# Side-chain requirements of a minibinder against ribosomal protein uS8

The target is bacterial uS8, an RNA-binding protein of the small ribosomal subunit. The binding site spans helices, strands and loops, combining a small hydrophobic surface with basic and acidic patches.

Target sequence: MNDRISDLLARLQNGIIARKETINVPVTKGNKGVLDILKREEMINGYENDPEDVTMFRVTYMYTDGEPEVSKFVRISKPGLRKYVTAKDIKPVMNGRGISIISTSQGLMSGAVAKSKKLGGELICEIW

Starting design, a 64-residue minibinder: GMTYEQYRQAIKELRYADPEFKEGLGKVLNDFVDQNPNIDEEELNARLRELAVEFYKEFIAEHQ

Modelled complex:
Amino acid sequence: MNDRISDLLARLQNGIIARKETINVPVTKGNKGVLDILKREEMINGYENDPEDVTMFRVTYMYTDGEPEVSKFVRISKPGLRKYVTAKDIKPVMNGRGISIISTSQGLMSGAVAKSKKLGGELICEIW
Amino acid sequence: GMTYEQYRQAIKELRYADPEFKEGLGKVLNDFVDQNPNIDEEELNARLRELAVEFYKEFIAEHQ
């Protein structure tokens, strides 16, 4: 069983705990979808294909005044126990200071975007 | 011919030396990921490596 999203979130979390400037994560469609959302939400500085290995992304964290813009990456829905939400049941994370990521029929998106499009889906993770 | 490791090193060096190569390679690889949502992980890795080598060869030939 390959739970690539849980692996991604763990790598991202470990890098923040270690106060790293960059980390490497595997290139996958799911990982790219999550990273695209994080970049749009300005929770990471960005990502690029790793110079040493094109099958990896190199993610650059965003630190403001020495503090990380994001501190927690929590997987919600898991292969052994999926979690789904309707658009109306999507709630703000950390009073709007965090985000949720929803897998919808139109792909991965933040909870706020999914709600605005009246799309429900699988609640993948919450990040703050 | 060259081995993959020899290509990998050449690609790394050219990415540092040439911003146009870096941007073009990134676009090719990311477009492939976006266009192939159902590809399995092992096949994706193999295809990313192949695409990088192909893009490198085309870039070198075009910029001789």

All structures and binding effects described here are computational predictions, not experimental observations.

The binder initially engages the site with three helices. Helix 1 meets the target's Asn49 to Glu52, helix 2 reaches from its Glu48 and Val54 to its Lys29 and Lys32, and helix 3 covers its Arg4, Val27, Val54 and Thr55. Each round modifies the current lead, the best design so far, and is judged against it. Substitutions carry forward only when the variant improves on that lead.

## Round 1: Y16I, V33E and R49N

Against the target, the Y16I/V33E/R49N variant is predicted to perform far worse than the starting design. It yields no reliable binding arrangement. Originally, binder Tyr16 grazes target Pro51, Val33 rests against target Lys29 and Lys32, and Arg49 lies on target Thr55. Glutamate may replace valine's nonpolar packing poorly, but the three effects cannot be separated.

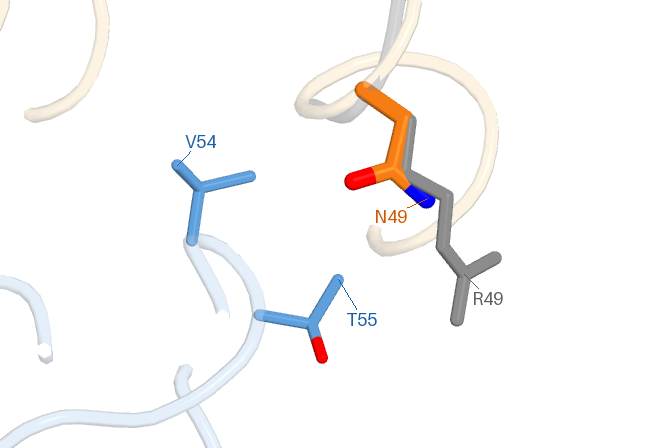
R49N is overlaid on the earlier pose near target Val54 and Thr55, with the old side chain gray, the new one orange and target residues blue. Here and below, any dashes link polar atoms that lie close in one sampled model; the description keeps to bonds found in a majority of the models.

## Round 2: R15E, N45T and A52I

The prediction for R15E, N45T and A52I together is a large loss in affinity. The binder can no longer be placed with confidence. Its Arg15 had hydrogen-bonded to the backbone of target Asn49 and Asp50, an acidic neighbourhood that may repel glutamate. The helix 3 substitutions could also disturb packing against target Thr55 and Val54.

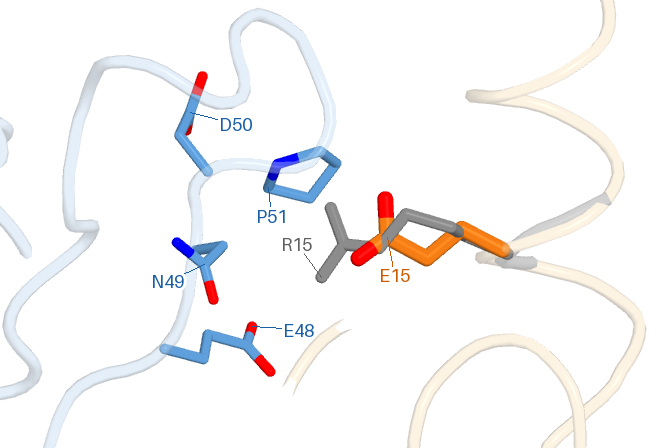
R15E is overlaid on the earlier pose beside target Glu48 to Pro51.

## Round 3: Y16W, L29V and L48D

Once Y16W, L29V and L48D are introduced, the design is expected to bind far more weakly. No dependable complex emerges. In the lead, binder Leu29 contacts target Asn49 and Val54, while Leu48 covers target Val27 and Thr55. Shortening one leucine and charging the other plausibly undermines this packing, although the bulkier residue 16 may contribute.

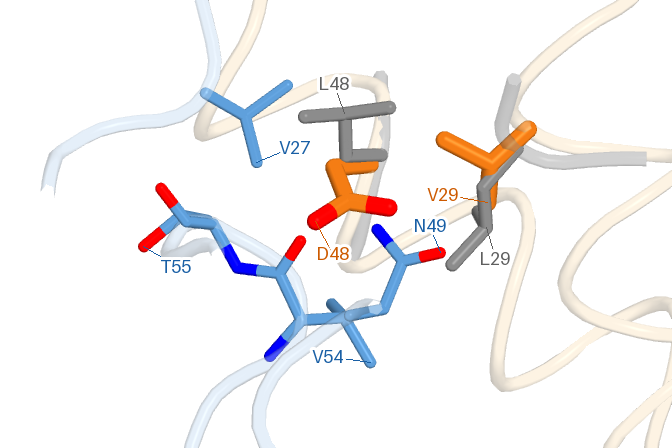
L48D and L29V are overlaid on the earlier pose near target Val27, Asn49, Val54 and Thr55.

## Round 4: K22R

The K22R variant is predicted to perform better than the starting design and becomes the current lead. Arginine preserves the salt bridge from helix 2 to target Glu48, despite approaching the positive target Arg58. Binder Arg15 now also pairs with that glutamate, and binder Leu44 meets target Val27, suggesting that the benefit comes from a better overall fit.

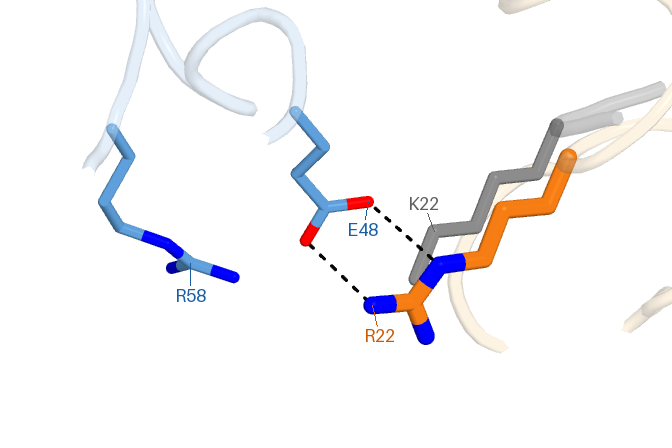
K22R is shown with target Glu48 and Arg58.

## Round 5: R15Y, Y16E and E41L

For R15Y, Y16E and E41L, the prediction is no real difference in affinity. Binder Tyr15 keeps a hydrogen bond to the backbone of target Asn49 and, like Glu16, contacts target Pro51. Salt bridges to target Glu48 and Arg4 disappear, perhaps offset by new contacts, including those between binder Tyr4 and target Val54.

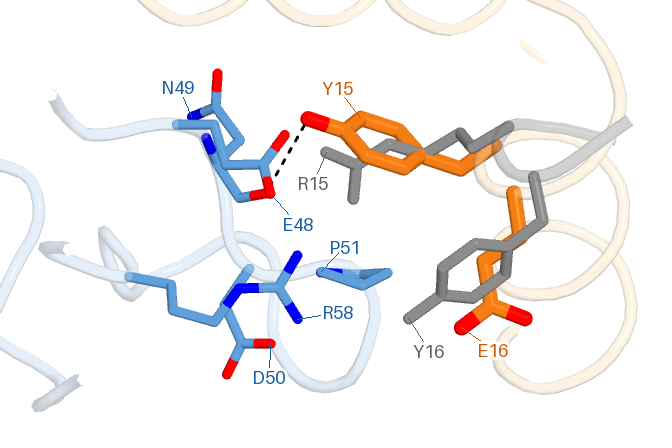
R15Y and Y16E are shown with target Glu48 to Pro51 and Arg58.

## Round 6: E41D

Once E41D is introduced, modelled binding is neither tighter nor weaker. The shorter acid on helix 3 gives up packing against target Arg4 but keeps the salt bridge, suggesting that the extra length is dispensable.

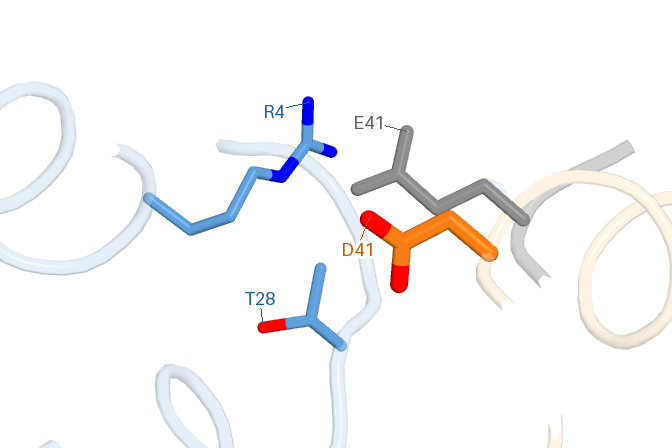
E41D is shown with target Arg4 and Thr28.

## Round 7: L29M

Against the target, the L29M variant is predicted to perform far worse than the current lead. Its placement becomes uncertain. Because methionine is also hydrophobic, leucine's branched shape probably matters where helix 2 meets target Asn49 and Val54.

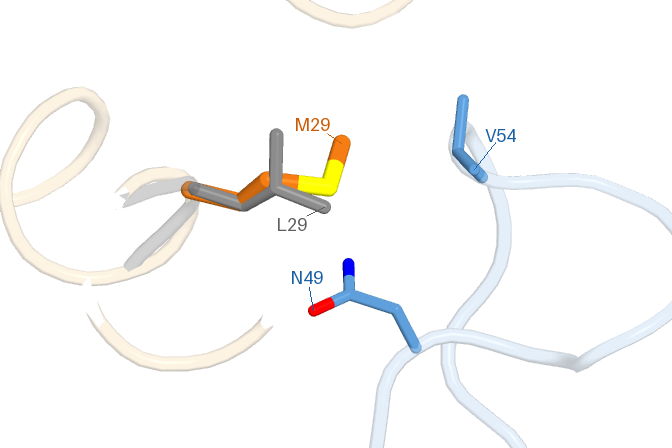
L29M is shown with target Asn49 and Val54.

## Round 8: R15M, D34W and P37Y

The reading on R15M, D34W and P37Y is essentially unchanged predicted affinity. Binder Met15 lies against target Asn49 and Pro51 without arginine's polar bonds, while Trp34 and the loop residue Tyr37 lean on target Lys29. The added packing may balance the loss of salt bridges to target Glu48 and Lys32.

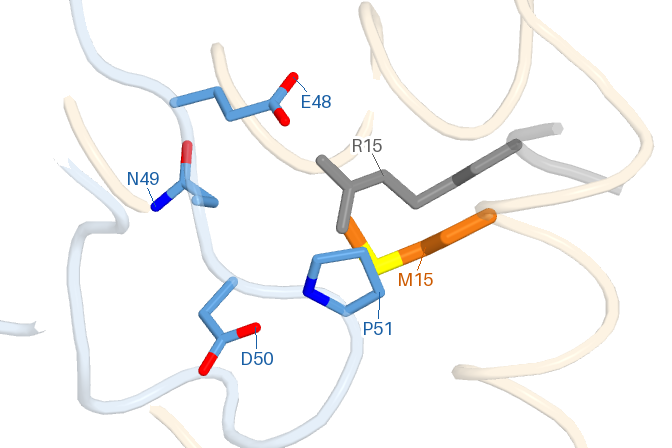
R15M is shown with target Glu48 to Pro51.

## Round 9: A52M

Once A52M is introduced, the design is expected to become a much weaker binder. No convincing bound structure results. Alanine on helix 3 already touches target Val54, so a longer side chain probably lacks room.

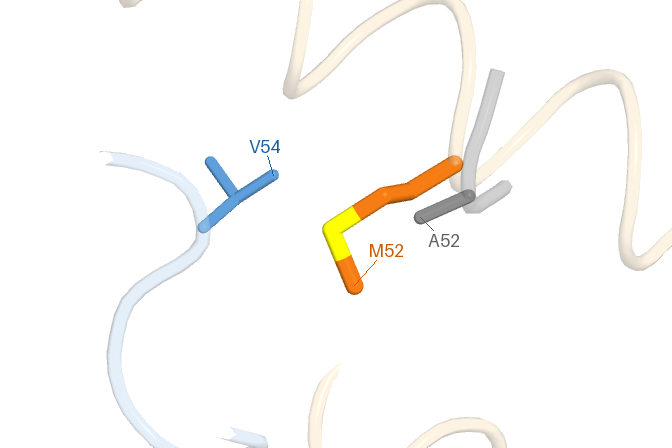
A52M is shown with target Val54.

## Round 10: R8P, R15K and D34K

The R8P/R15K/D34K variant is predicted to perform far worse than the current lead. Its binding geometry is unresolved, and each substitution offers a possible cause. Proline may distort helix 1 while removing bonds to target Glu52, Lys15 offers fewer hydrogen-bond donors than arginine, and Lys34 puts a positive charge where aspartate paired with target Lys32.

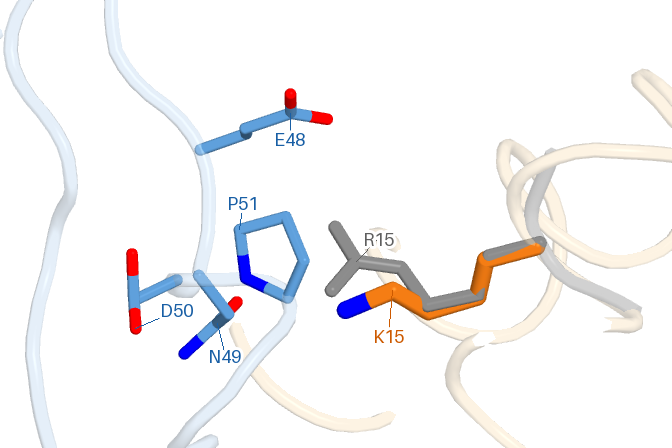
R15K is overlaid on the earlier pose beside target Glu48 to Pro51.

## Round 11: R15M, G26N and E41D

The prediction for R15M, G26N and E41D is a large gain in affinity, and all three join K22R in the current lead. Where glycine on helix 2 scarcely reached target Asn49, Asn26 hydrogen-bonds to that residue's backbone and rests against target Glu48. Binder Met15 retains only the contact with target Pro51, while Asp41 keeps the bridge to target Arg4 and adds target Thr28.

E41D is neutral alone, as is the earlier combination containing R15M. Asn26 is therefore a plausible contributor, perhaps replacing a backbone bond that Arg15 supplied, but no variant isolates it.

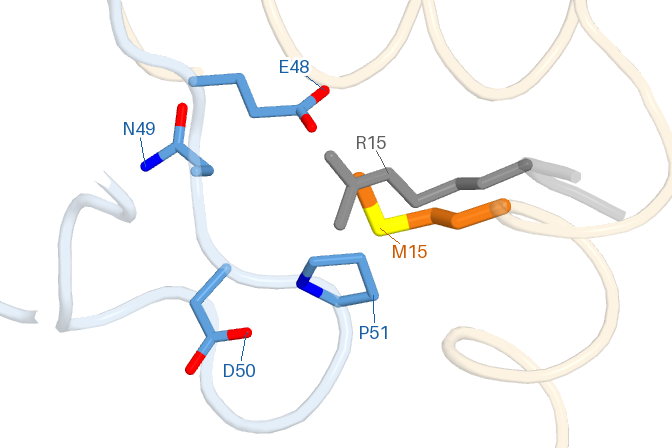
R15M is shown beside target Glu48, Asn49, Asp50 and Pro51.

## Round 12: L44M

With L44M in place, computed binding is neither tighter nor weaker. Leucine on helix 3 contacts target Val27 and Thr28, whereas methionine only brushes Val27. Close packing here therefore seems inessential.

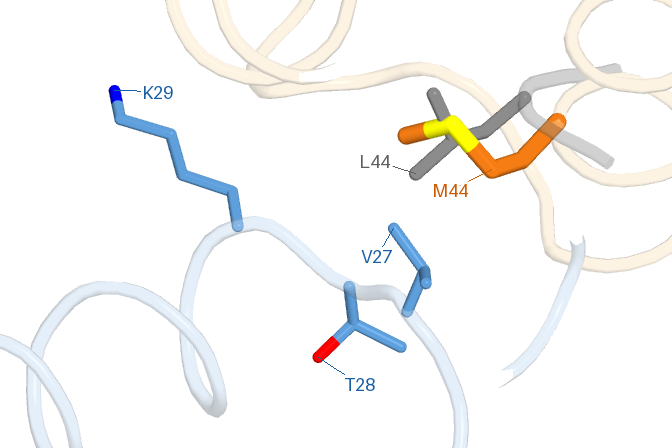
L44M is shown with target Val27, Thr28 and Lys29.

## Round 13: D41A

Against the target, the D41A variant is predicted to perform far worse than the current lead. Alanine loses the salt bridge to target Arg4 and the contact with target Thr28. The acid appears important in this lead, although round 5 accommodates leucine here alongside other substitutions, so the requirement may depend on context.

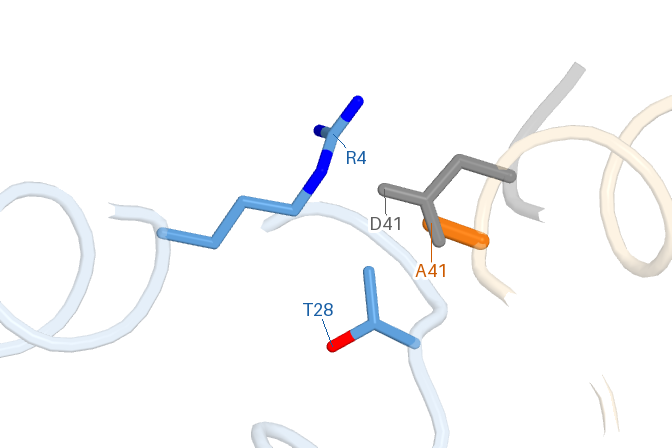
D41A is shown with target Arg4 and Thr28.

## Round 14: N30Y

For N30Y, the expected result is no real difference in affinity. Asparagine on helix 2 touches only target Lys32. Tyrosine also reaches target Tyr47, Glu48 and Phe57 and hydrogen-bonds to the Tyr47 backbone. The contacts do not explain why this larger footprint brings no benefit.

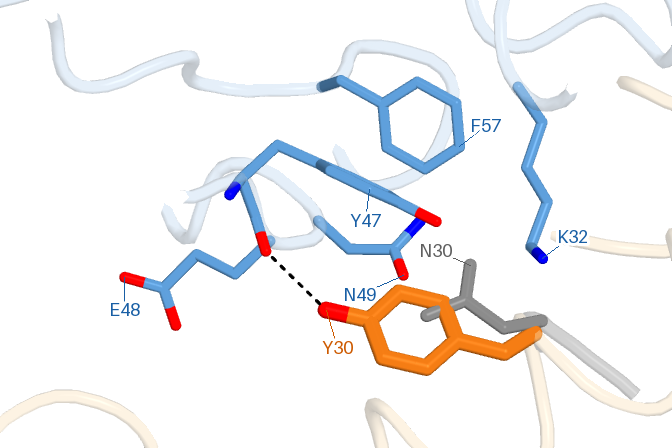
N30Y is shown with target Lys32, Tyr47, Glu48, Asn49 and Phe57.

## Round 15: K12W, M15S and L29V

Once K12W, M15S and L29V are introduced, predicted binding becomes far weaker. Binder Trp12 and Ser15 still touch target Pro51, but the salt bridge from position 12 to target Glu52 is gone, and Val29 falls short of target Val54. Both losses could matter, in unknown proportions.

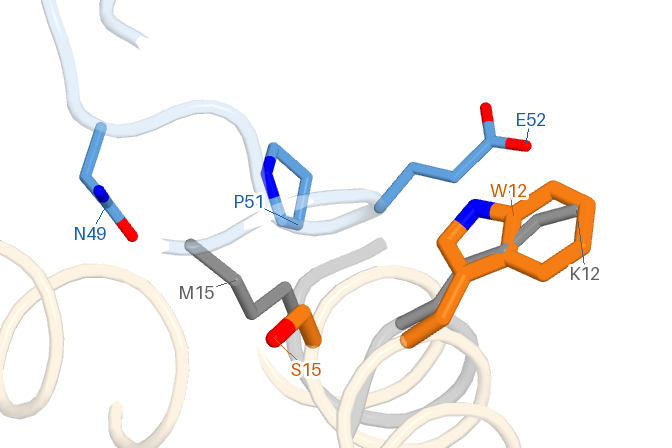
K12W and M15S are shown with target Asn49, Pro51 and Glu52.

## Round 16: D34N

The D34N variant is predicted to perform on par with the current lead. A hydrogen bond replaces the salt bridge from helix 2 to target Lys32, and the negative charge near target Asp36 disappears. Weaker attraction and relieved repulsion may cancel.

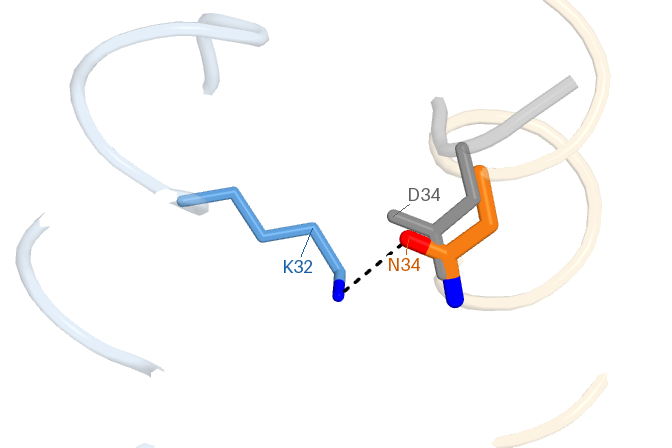
D34N is shown with target Lys32.

## Round 17: L44E

The prediction for L44E is a large loss in affinity. Glutamate pairs with target Arg4 but abandons target Val27 and Thr28, and binder Asn26 loses its hydrogen bond to target Asn49. Since methionine is tolerated despite little packing, the charge is the likelier problem, possibly shifting the binder across the site.

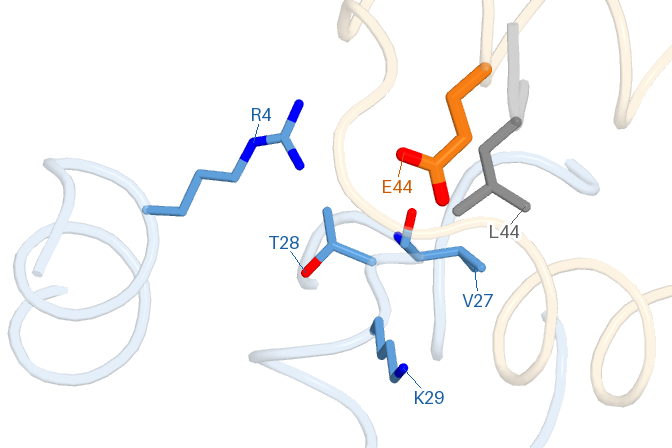
L44E is shown with target Arg4, Val27, Thr28 and Lys29.

## Round 18: K12L

Once K12L is introduced, the design is expected to bind more weakly. Leucine keeps helix 1 against target Pro51 and Glu52 but cannot form the salt bridge to the latter. As with tryptophan in round 15, packing apparently does not replace the charge.

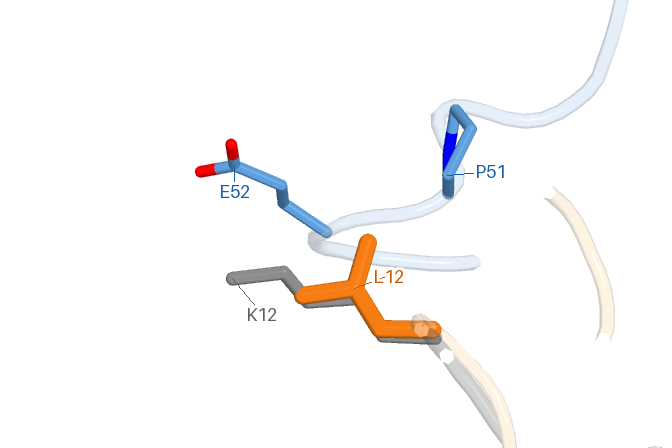
K12L is shown with target Pro51 and Glu52.

## Round 19: P37D

Against the target, the P37D variant is predicted to perform on par with the current lead. This loop position exchanges packing against target Lys29 for a salt bridge to it. The pair may add little if water competes for both charges.

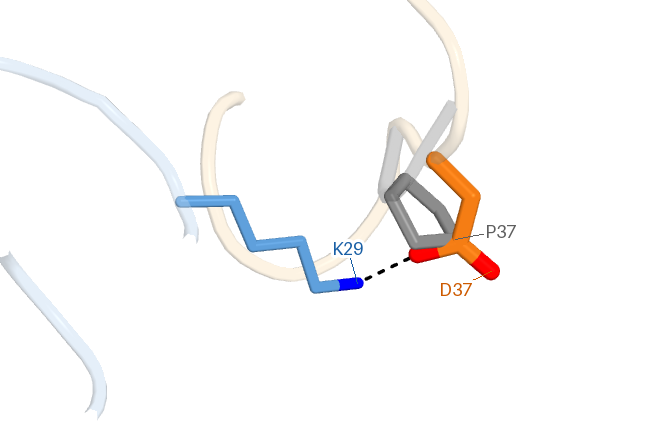
P37D is shown with target Lys29.

## What the target asks of a binder

The best design is the round 11 lead, carrying R15M, K22R, G26N and E41D. It has a confidently modelled interface and is predicted to bind far better than the starting design.

Final sequence: GMTYEQYRQAIKELMYADPEFREGLNKVLNDFVDQNPNIDDEELNARLRELAVEFYKEFIAEHQ

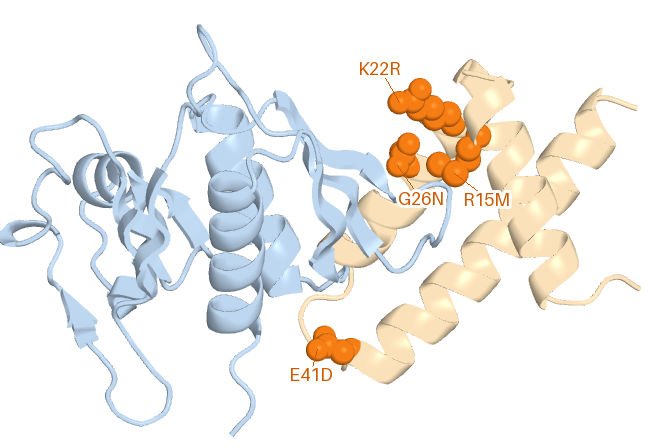
The final complex is shown with the target pale blue, the binder pale orange and side chains that differ from the start as orange spheres.

At the hydrophobic surface, the predictions favor precise shapes: leucine at binder position 29 and a small residue at 52 against target Val54, with a nonpolar residue at 44 near target Val27. Binder Leu48 probably belongs to this group, although it is only changed in combination.

Around that surface, they favor complementary charges: binder Lys12 for target Glu52, Arg22 for target Glu48, and an acid at 41 for target Arg4. Binder Asn26, bonded to the backbone of target Asn49, and Met15, against target Pro51, are supported as a set with Asp41.

Binder positions 30, 34 and 37 tolerate the single substitutions tried, but extra contacts there bring no predicted gain. The changes to avoid are reshaping Leu29, adding bulk at 52, placing an acid at 44, and stripping the charge from 12 or 41 without compensation.